Changes to a nanobody against a DUF3887 domain-containing protein

The target is a DUF3887 domain-containing protein from Bacteroidota, and the sequence used may be just one domain of it.

Target sequence: MKKTIIAAVAALFIGIGANAQNVNDNPATVADIVSELSQADALQFIPMYQKMLNDIESICRKENMNEDKKTAKIEDIKVEYFEKFSNVLVTTQNEVAIGTIPMEYIKTRVNK

The binder is a nanobody of 117 residues, with three binding loops called CDR1, CDR2 and CDR3.

Starting nanobody: EVQLVESGGGLVQPGGSLRLSCVGSGRIINFMDMGWYRQAPGQEPEFLARIRVLGGTDYADSVKGRFTISRDLAKSTVYLQMDYLKPEDTAVYYCNAYNRRTGEEAWGQGTQVTVSS

Structure prediction before any mutation:
């Protein structure tokens, strides 16, 4: 179960045309975090992480929103999920999860 | 409710240093913007410093370079290091917590700092 969930998260980044450097680093980091969680916590965390990435991408895709406003809204999303992740992650894992969001990959996908 | 308790105030000579602490009643303050304000008798309250949830900091020009805000998430504690203190820094110092998602706000009861020869 846990290995299948980890593989599904990694495959999501690969299967959508991700830059291999950024995606490989990020899926490995998320996989390391997930490997330390109970199955129940992992099943809770992975969908939240996926939703956070989708919410960030949605902001990045907005046309005619200036970069300062996008940055502010993305920070609000990170704050929201920093709190949500704290229910299943310890502080050091949480800081890593937020700090290693693949922003360059997301922006590259959006600009295609 | 969020409760904040300041400590570390006192009497210090000009040029001296103090470190203020603000302890929160739970880890909820780790998800709030934390700040320091001061008020001297007969004066308006003054913003000094803020540390945001994700670690970014802001300082008032009047204290930039002399005061440093920091935090310890494991202890739910925020600090204000105050260096090169001047008599005009004499005031009651307040800790503030603000949740920008909910609008909730909390204040400590304040700690006196007196800078005098």

The site is helical, with acidic target residues (Glu75, Asp76, Glu80, Glu83) interspersed with Lys78, Val79, Phe82 and Ser86. At the start, nanobody Phe31, Val53 and Leu54 meet target Phe82 and its neighbors, Arg52, Arg100 and Arg101 pair with the acids, and framework Leu73 rests on target Thr91.

All structures and effects here come from computation, and none was measured in an experiment. Each mutant is compared with the parent, meaning the best design so far. Changes are always in the nanobody, and numbering is sequential along each chain rather than by an antibody scheme.

1. The first change is valine 53 to phenylalanine, in CDR2, where the valine sits against target Val79 and Phe82. Computed binding goes down sharply. The mutant cannot be placed reliably on the target, and a likely reason is that the ring is too bulky for the space the valine fills.

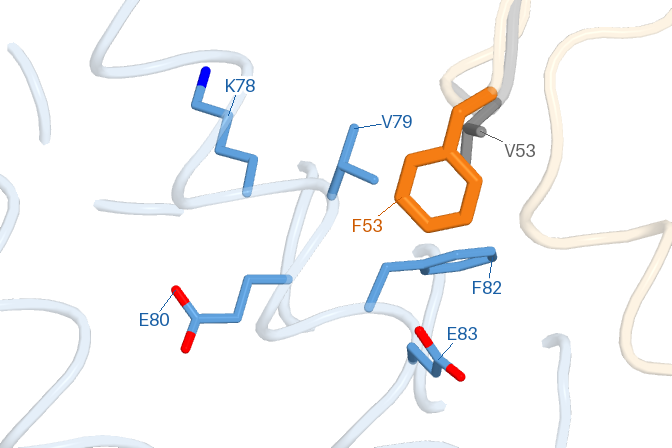
Valine 53 to phenylalanine, laid onto the parent's pose near target Val79 and Phe82, with the old side chain gray, the new one orange and target residues blue. Only one of the repeated predictions is pictured each time, with dashes for its possible hydrogen bonds; the discussion ignores those that don't recur across predictions.

2. This mutant combines two CDR1 changes, arginine 27 to tyrosine and phenylalanine 31 to isoleucine. Arg27 only grazes target Ser86, while Phe31 lies across target Phe82, Glu83 and Ser86. Predicted affinity decreases greatly, and no dependable binding position emerges. Losing the ring's broad contact is a plausible cause, but the two changes cannot be separated.

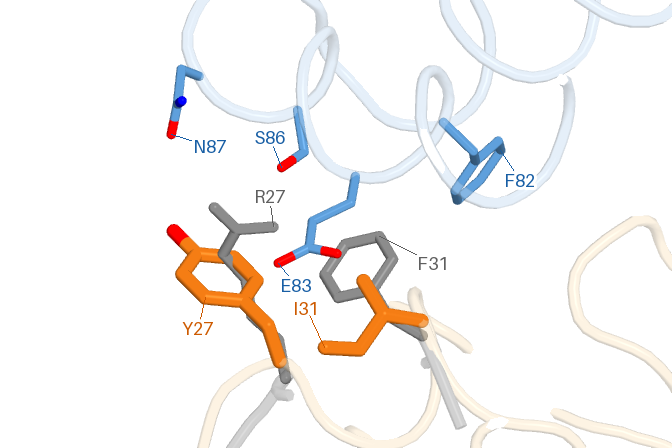
Arginine 27 to tyrosine and phenylalanine 31 to isoleucine, with target Phe82, Glu83, Ser86 and Asn87.

3. Asparagine 30 to glutamine lengthens a CDR1 side chain that brushes target Phe82. Computed binding stays about level. The glutamine lightly touches both Phe82 and Thr91 of the target, while nanobody Leu73 loses its contact with Thr91. These marginal shifts seem to count for little, and the parent stays.

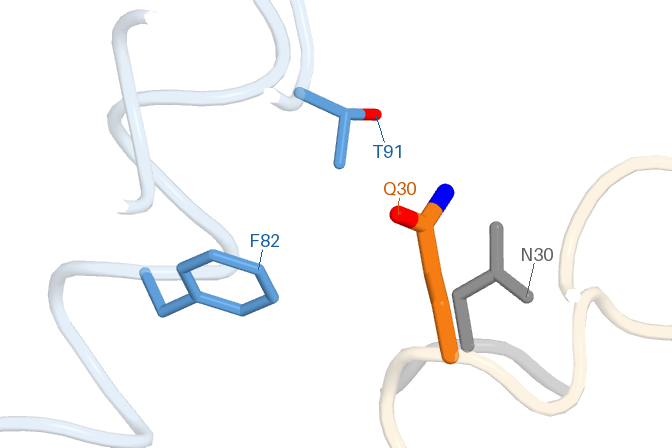
Asparagine 30 to glutamine, with target Phe82 and Thr91.

4. Next is isoleucine 28 to lysine, at a CDR1 position in faint contact with target Glu83. Predicted affinity increases, and this mutant becomes the parent. The lysine holds no lasting contact with the target. Elsewhere, nanobody Arg101 gains contact with target Val79, and Arg100 loses its salt bridge to target Glu75. The contacts do not explain the gain, though extra positive charge may suit this acidic surface.

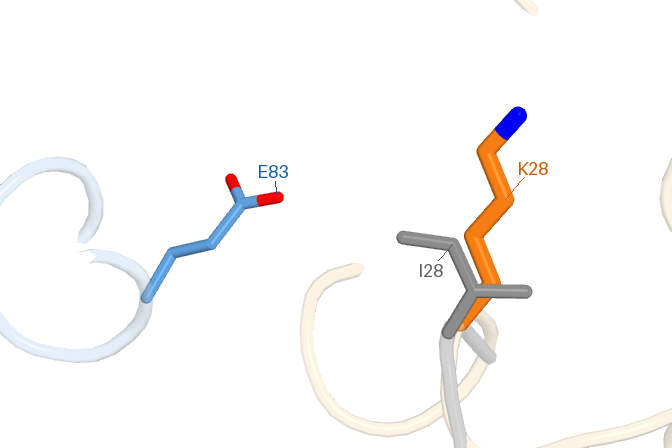
Isoleucine 28 to lysine, with target Glu83.

5. Phenylalanine 31 to aspartate replaces the ring that covers target Phe82, Glu83 and Ser86. The result is a steep drop in computed binding, with no trustworthy model of the complex. Aspartate probably both gives up the nonpolar contact and brings a negative charge close to Glu83.

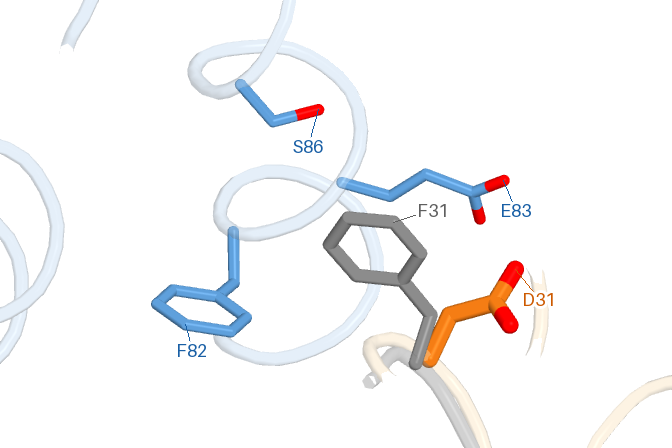
Phenylalanine 31 to aspartate, laid onto the parent's pose by target Phe82, Glu83 and Ser86.

6. In CDR2 the change is leucine 54 to aspartate. In this parent the leucine nestles among target Lys78, Val79, Phe82 and Ile98. Predicted affinity decreases heavily, and the mutant's position on the target is uncertain. Although Lys78 is nearby, the patch is mostly nonpolar, so a short, charged side chain is likely a poor substitute.

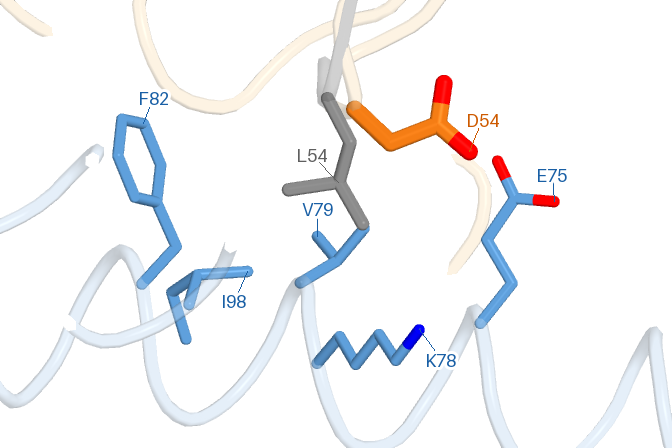
Leucine 54 to aspartate, laid onto the parent's pose among target Lys78, Val79, Phe82 and Ile98.

7. Asparagine 30 to glutamate comes together with leucine 54 to methionine. Asn30 skims target Phe82, and Leu54 contacts target Lys78, Val79, Phe82 and Ile98. Computed binding goes down by a wide margin, and no convincing complex is found. The added acid may be repelled by the target, or flexible methionine may fit less well than branched leucine; either or both could be responsible.

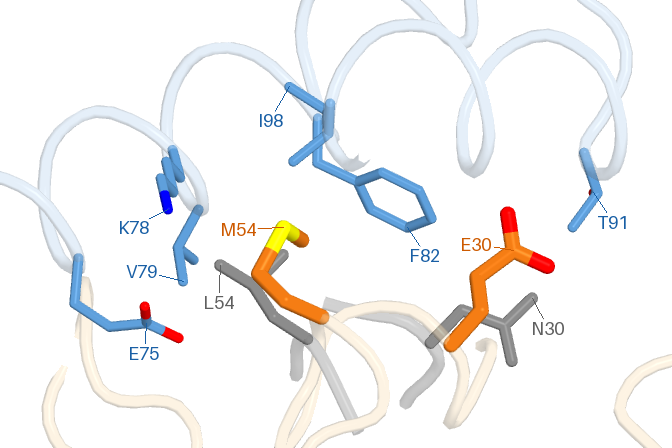
Asparagine 30 to glutamate and leucine 54 to methionine, with target Lys78, Val79, Phe82, Thr91 and Ile98.

8. Asparagine 99 to arginine alters a CDR3 residue that has no regular contact with the target. Predicted affinity is essentially unchanged, so the parent is kept. The arginine forms a salt bridge with target Glu83, while nanobody Leu73 leaves target Thr91 and Arg101 leaves target Val79. The new pairing may be offset by those losses.

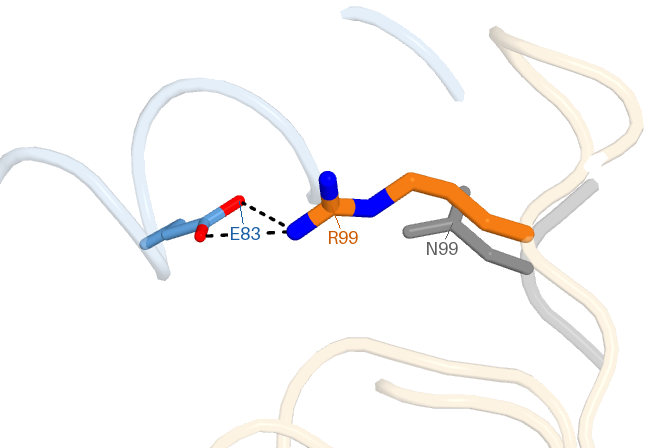
Asparagine 99 to arginine, with target Glu83.

9. Also in CDR3 is arginine 101 to leucine. The arginine leans on target Val79 and Glu80 and forms a salt bridge with Glu83. Computed binding goes up, making this the new parent, with Lys28 and Leu101. The leucine lies against target Asp76, Val79 and Glu80. Neighboring nanobody Arg100 now rests on target Glu75, regains its salt bridge there, and hydrogen bonds to the backbone of target Ala72. A compact nonpolar residue may let the loop settle closer, outweighing the lost bridge to Glu83.

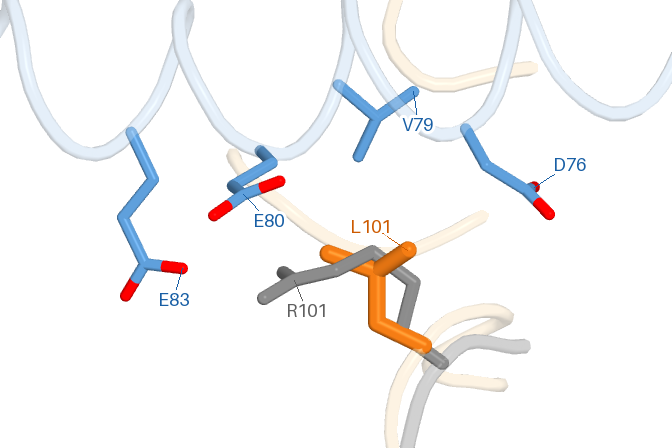
Arginine 101 to leucine, with target Asp76, Val79, Glu80 and Glu83.

10. Asparagine 99 to arginine returns on the new parent, where Asn99 still makes no steady target contact. This time predicted affinity decreases. The salt bridge to target Glu83 forms again, but nanobody Arg100 loses its hydrogen bond to target Ala72. The effect of an arginine here appears to depend on the residues around it.

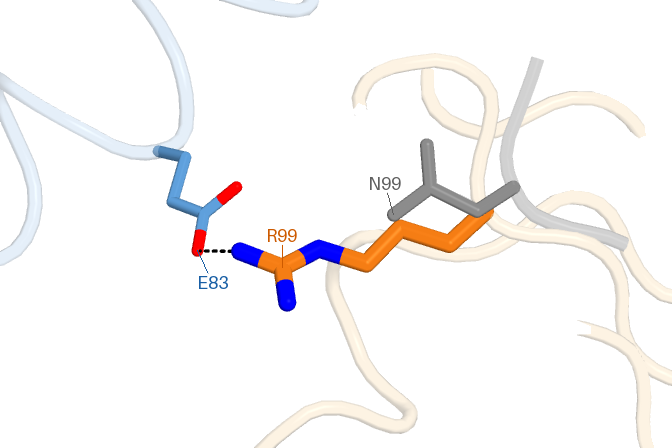
Asparagine 99 to arginine in the Leu101 parent, with target Glu83.

11. Phenylalanine 31 to tyrosine adds a hydroxyl to the ring lying on target Phe82, Glu83 and Ser86. Computed binding goes down. The tyrosine keeps those contacts and adds a hydrogen bond to Ser86, yet nanobody Arg100 loses its hydrogen bond to target Ala72 and its contact with target Val79. Accommodating the hydroxyl may shift the nanobody enough to loosen CDR3.

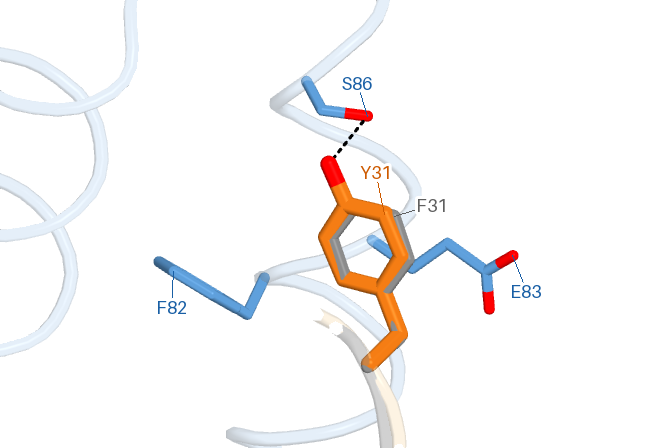
Phenylalanine 31 to tyrosine, with target Phe82, Glu83 and Ser86.

12. Asparagine 30 to glutamine is now paired with asparagine 99 to arginine. In the parent, Asn30 grazes target Phe82 and Asn99 has no consistent partner. Predicted affinity increases, and both changes are carried forward. Gln30 brushes target Phe82 and Thr91, Arg99 forms its bridge to target Glu83, and Leu101 gains contact with Glu83 while leaving Asp76. Nanobody Leu73 lets go of Thr91, and Arg100 of Ala72. Arg99 alone lowered computed binding on this parent, and Gln30 alone was neutral in the starting design, so the gain seems to belong to the combination. The contacts do not show why.

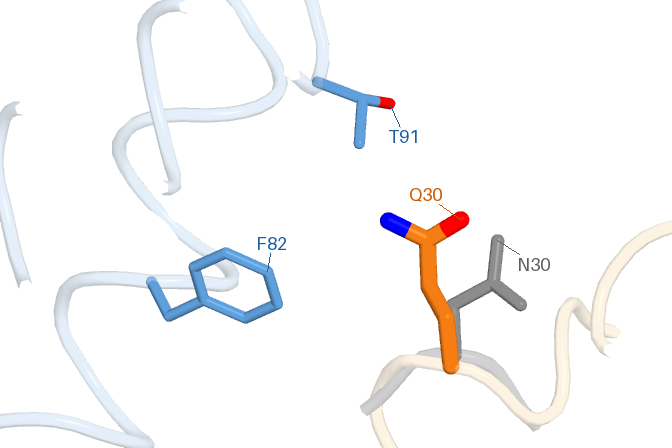
Asparagine 30 to glutamine, with target Phe82 and Thr91.

13. Arginine 99 to tyrosine replaces the side chain that pairs with target Glu83. There is no appreciable difference in computed binding, and the parent keeps Arg99. The tyrosine lies against Glu83 and hydrogen bonds to it, while nanobody Leu101 loses contact with that residue. A long side chain able to donate a hydrogen bond seems sufficient here, even without a charge.

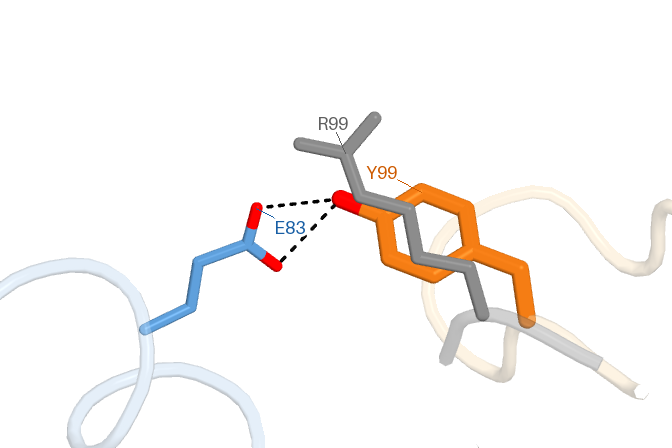
Arginine 99 to tyrosine, with target Glu83.

14. This mutant carries leucine 54 to glycine and leucine 101 to tyrosine. Leu54 contacts target Lys78, Val79, Phe82 and Ile98, and Leu101 now rests on target Glu80, Glu83 and Lys84. A large decrease in predicted affinity follows, and the complex cannot be modelled with confidence. Glycine would leave the nonpolar patch uncovered and tyrosine might crowd CDR3, but their shares are unknown.

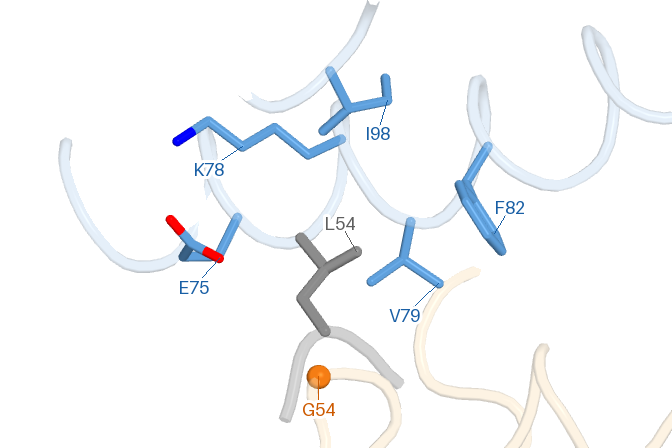
Leucine 54 to glycine, with target Lys78, Val79, Phe82 and Ile98.

15. Phenylalanine 31 to serine puts a small polar residue where the ring spans target Phe82, Glu83 and Ser86. Computed binding goes far down. The serine touches Glu83 and hydrogen bonds to it, but reaches neither Phe82 nor Ser86. Nanobody Leu101 trades its contact with target Glu83 for one with Val79. The hydrogen bond apparently cannot replace the ring's broad surface.

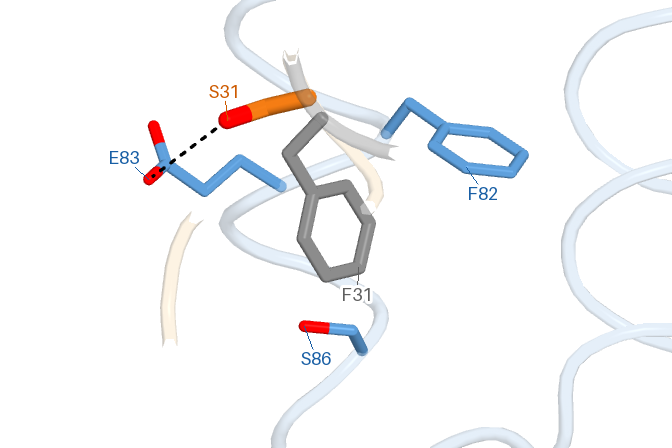
Phenylalanine 31 to serine, with target Phe82, Glu83 and Ser86.

16. Phenylalanine 31 to leucine keeps a nonpolar side chain facing target Phe82, Glu83 and Ser86. Predicted affinity decreases drastically, and the mutant has no well-defined placement. Being hydrophobic is apparently not enough, which suggests that the size and flat shape of the ring matter.

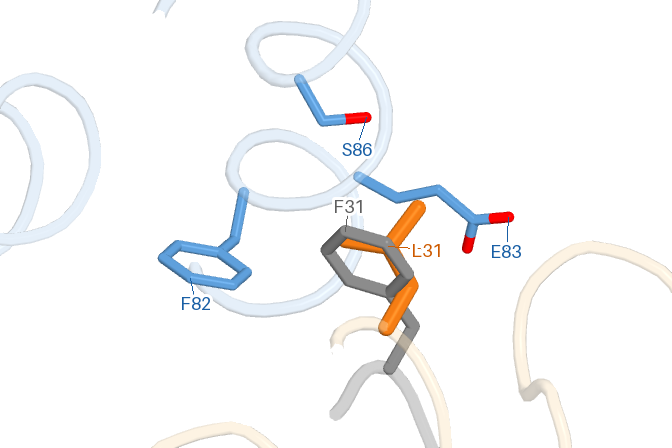
Phenylalanine 31 to leucine, with target Phe82, Glu83 and Ser86.

17. Arginine 100 to serine shortens a CDR3 side chain that lies along target Glu75, Asp76 and Val79 and forms salt bridges with the acids. Computed binding goes down. The serine only just reaches Asp76 and Val79. Nanobody Lys28 picks up a salt bridge with target Glu83, and Leu101 shifts from Glu83 to Val79, but these adjustments seem not to make up for the arginine's reach and charge.

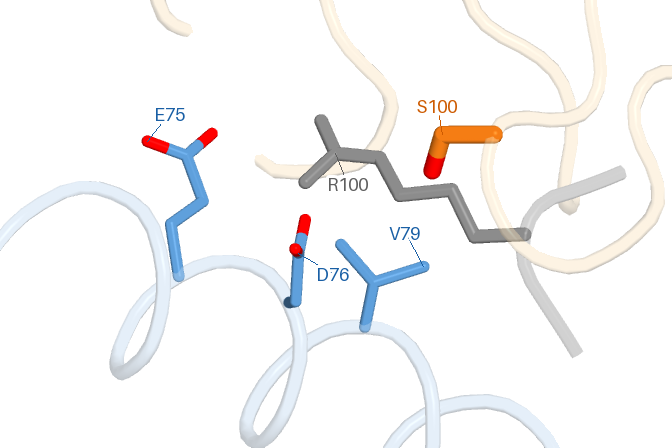
Arginine 100 to serine, with target Glu75, Asp76 and Val79.

The best design overall is mutant 12, which carries isoleucine 28 to lysine, asparagine 30 to glutamine, asparagine 99 to arginine and arginine 101 to leucine. Its predicted affinity is far above that of the start, and confidence in its modelled interface is moderate.

Final nanobody: EVQLVESGGGLVQPGGSLRLSCVGSGRKIQFMDMGWYRQAPGQEPEFLARIRVLGGTDYADSVKGRFTISRDLAKSTVYLQMDYLKPEDTAVYYCNAYRRLTGEEAWGQGTQVTVSS

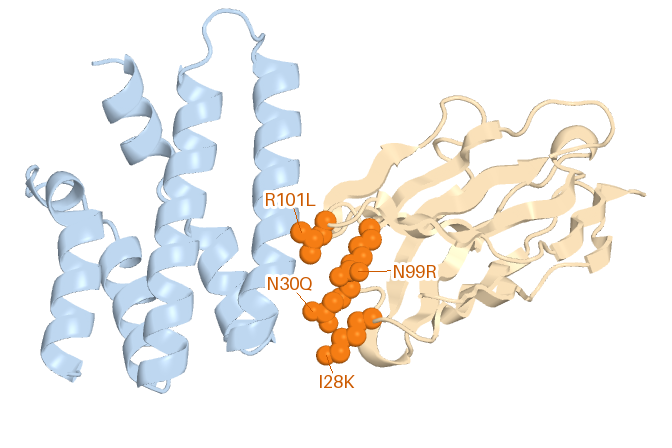
The whole final complex, with the target pale blue, the nanobody pale orange and side chains that differ from the start as orange spheres.

Against this target, the predictions favor a closely fitted nonpolar center around target Val79 and Phe82. On the nanobody, that means phenylalanine at 31, a compact residue such as valine at 53, and leucine at 54, reaching toward target Ile98. Around the center they favor long, positive side chains facing the acids: Arg100 at target Glu75 and Asp76, with Arg52, which was never varied, also at Glu75. Leucine is preferred to arginine at 101. With Gln30 present, position 99 can meet target Glu83 through either arginine or tyrosine, and lysine is favored over isoleucine at 28 despite having no steady contact.

The predictions argue against replacing Phe31, even with tyrosine or leucine, against a bulky ring at 53, against acids at 31 or 54, and against shortening Arg100. They also give no automatic reward for a new salt bridge or hydrogen bond, whose value seems to depend on what the rest of the interface gives up.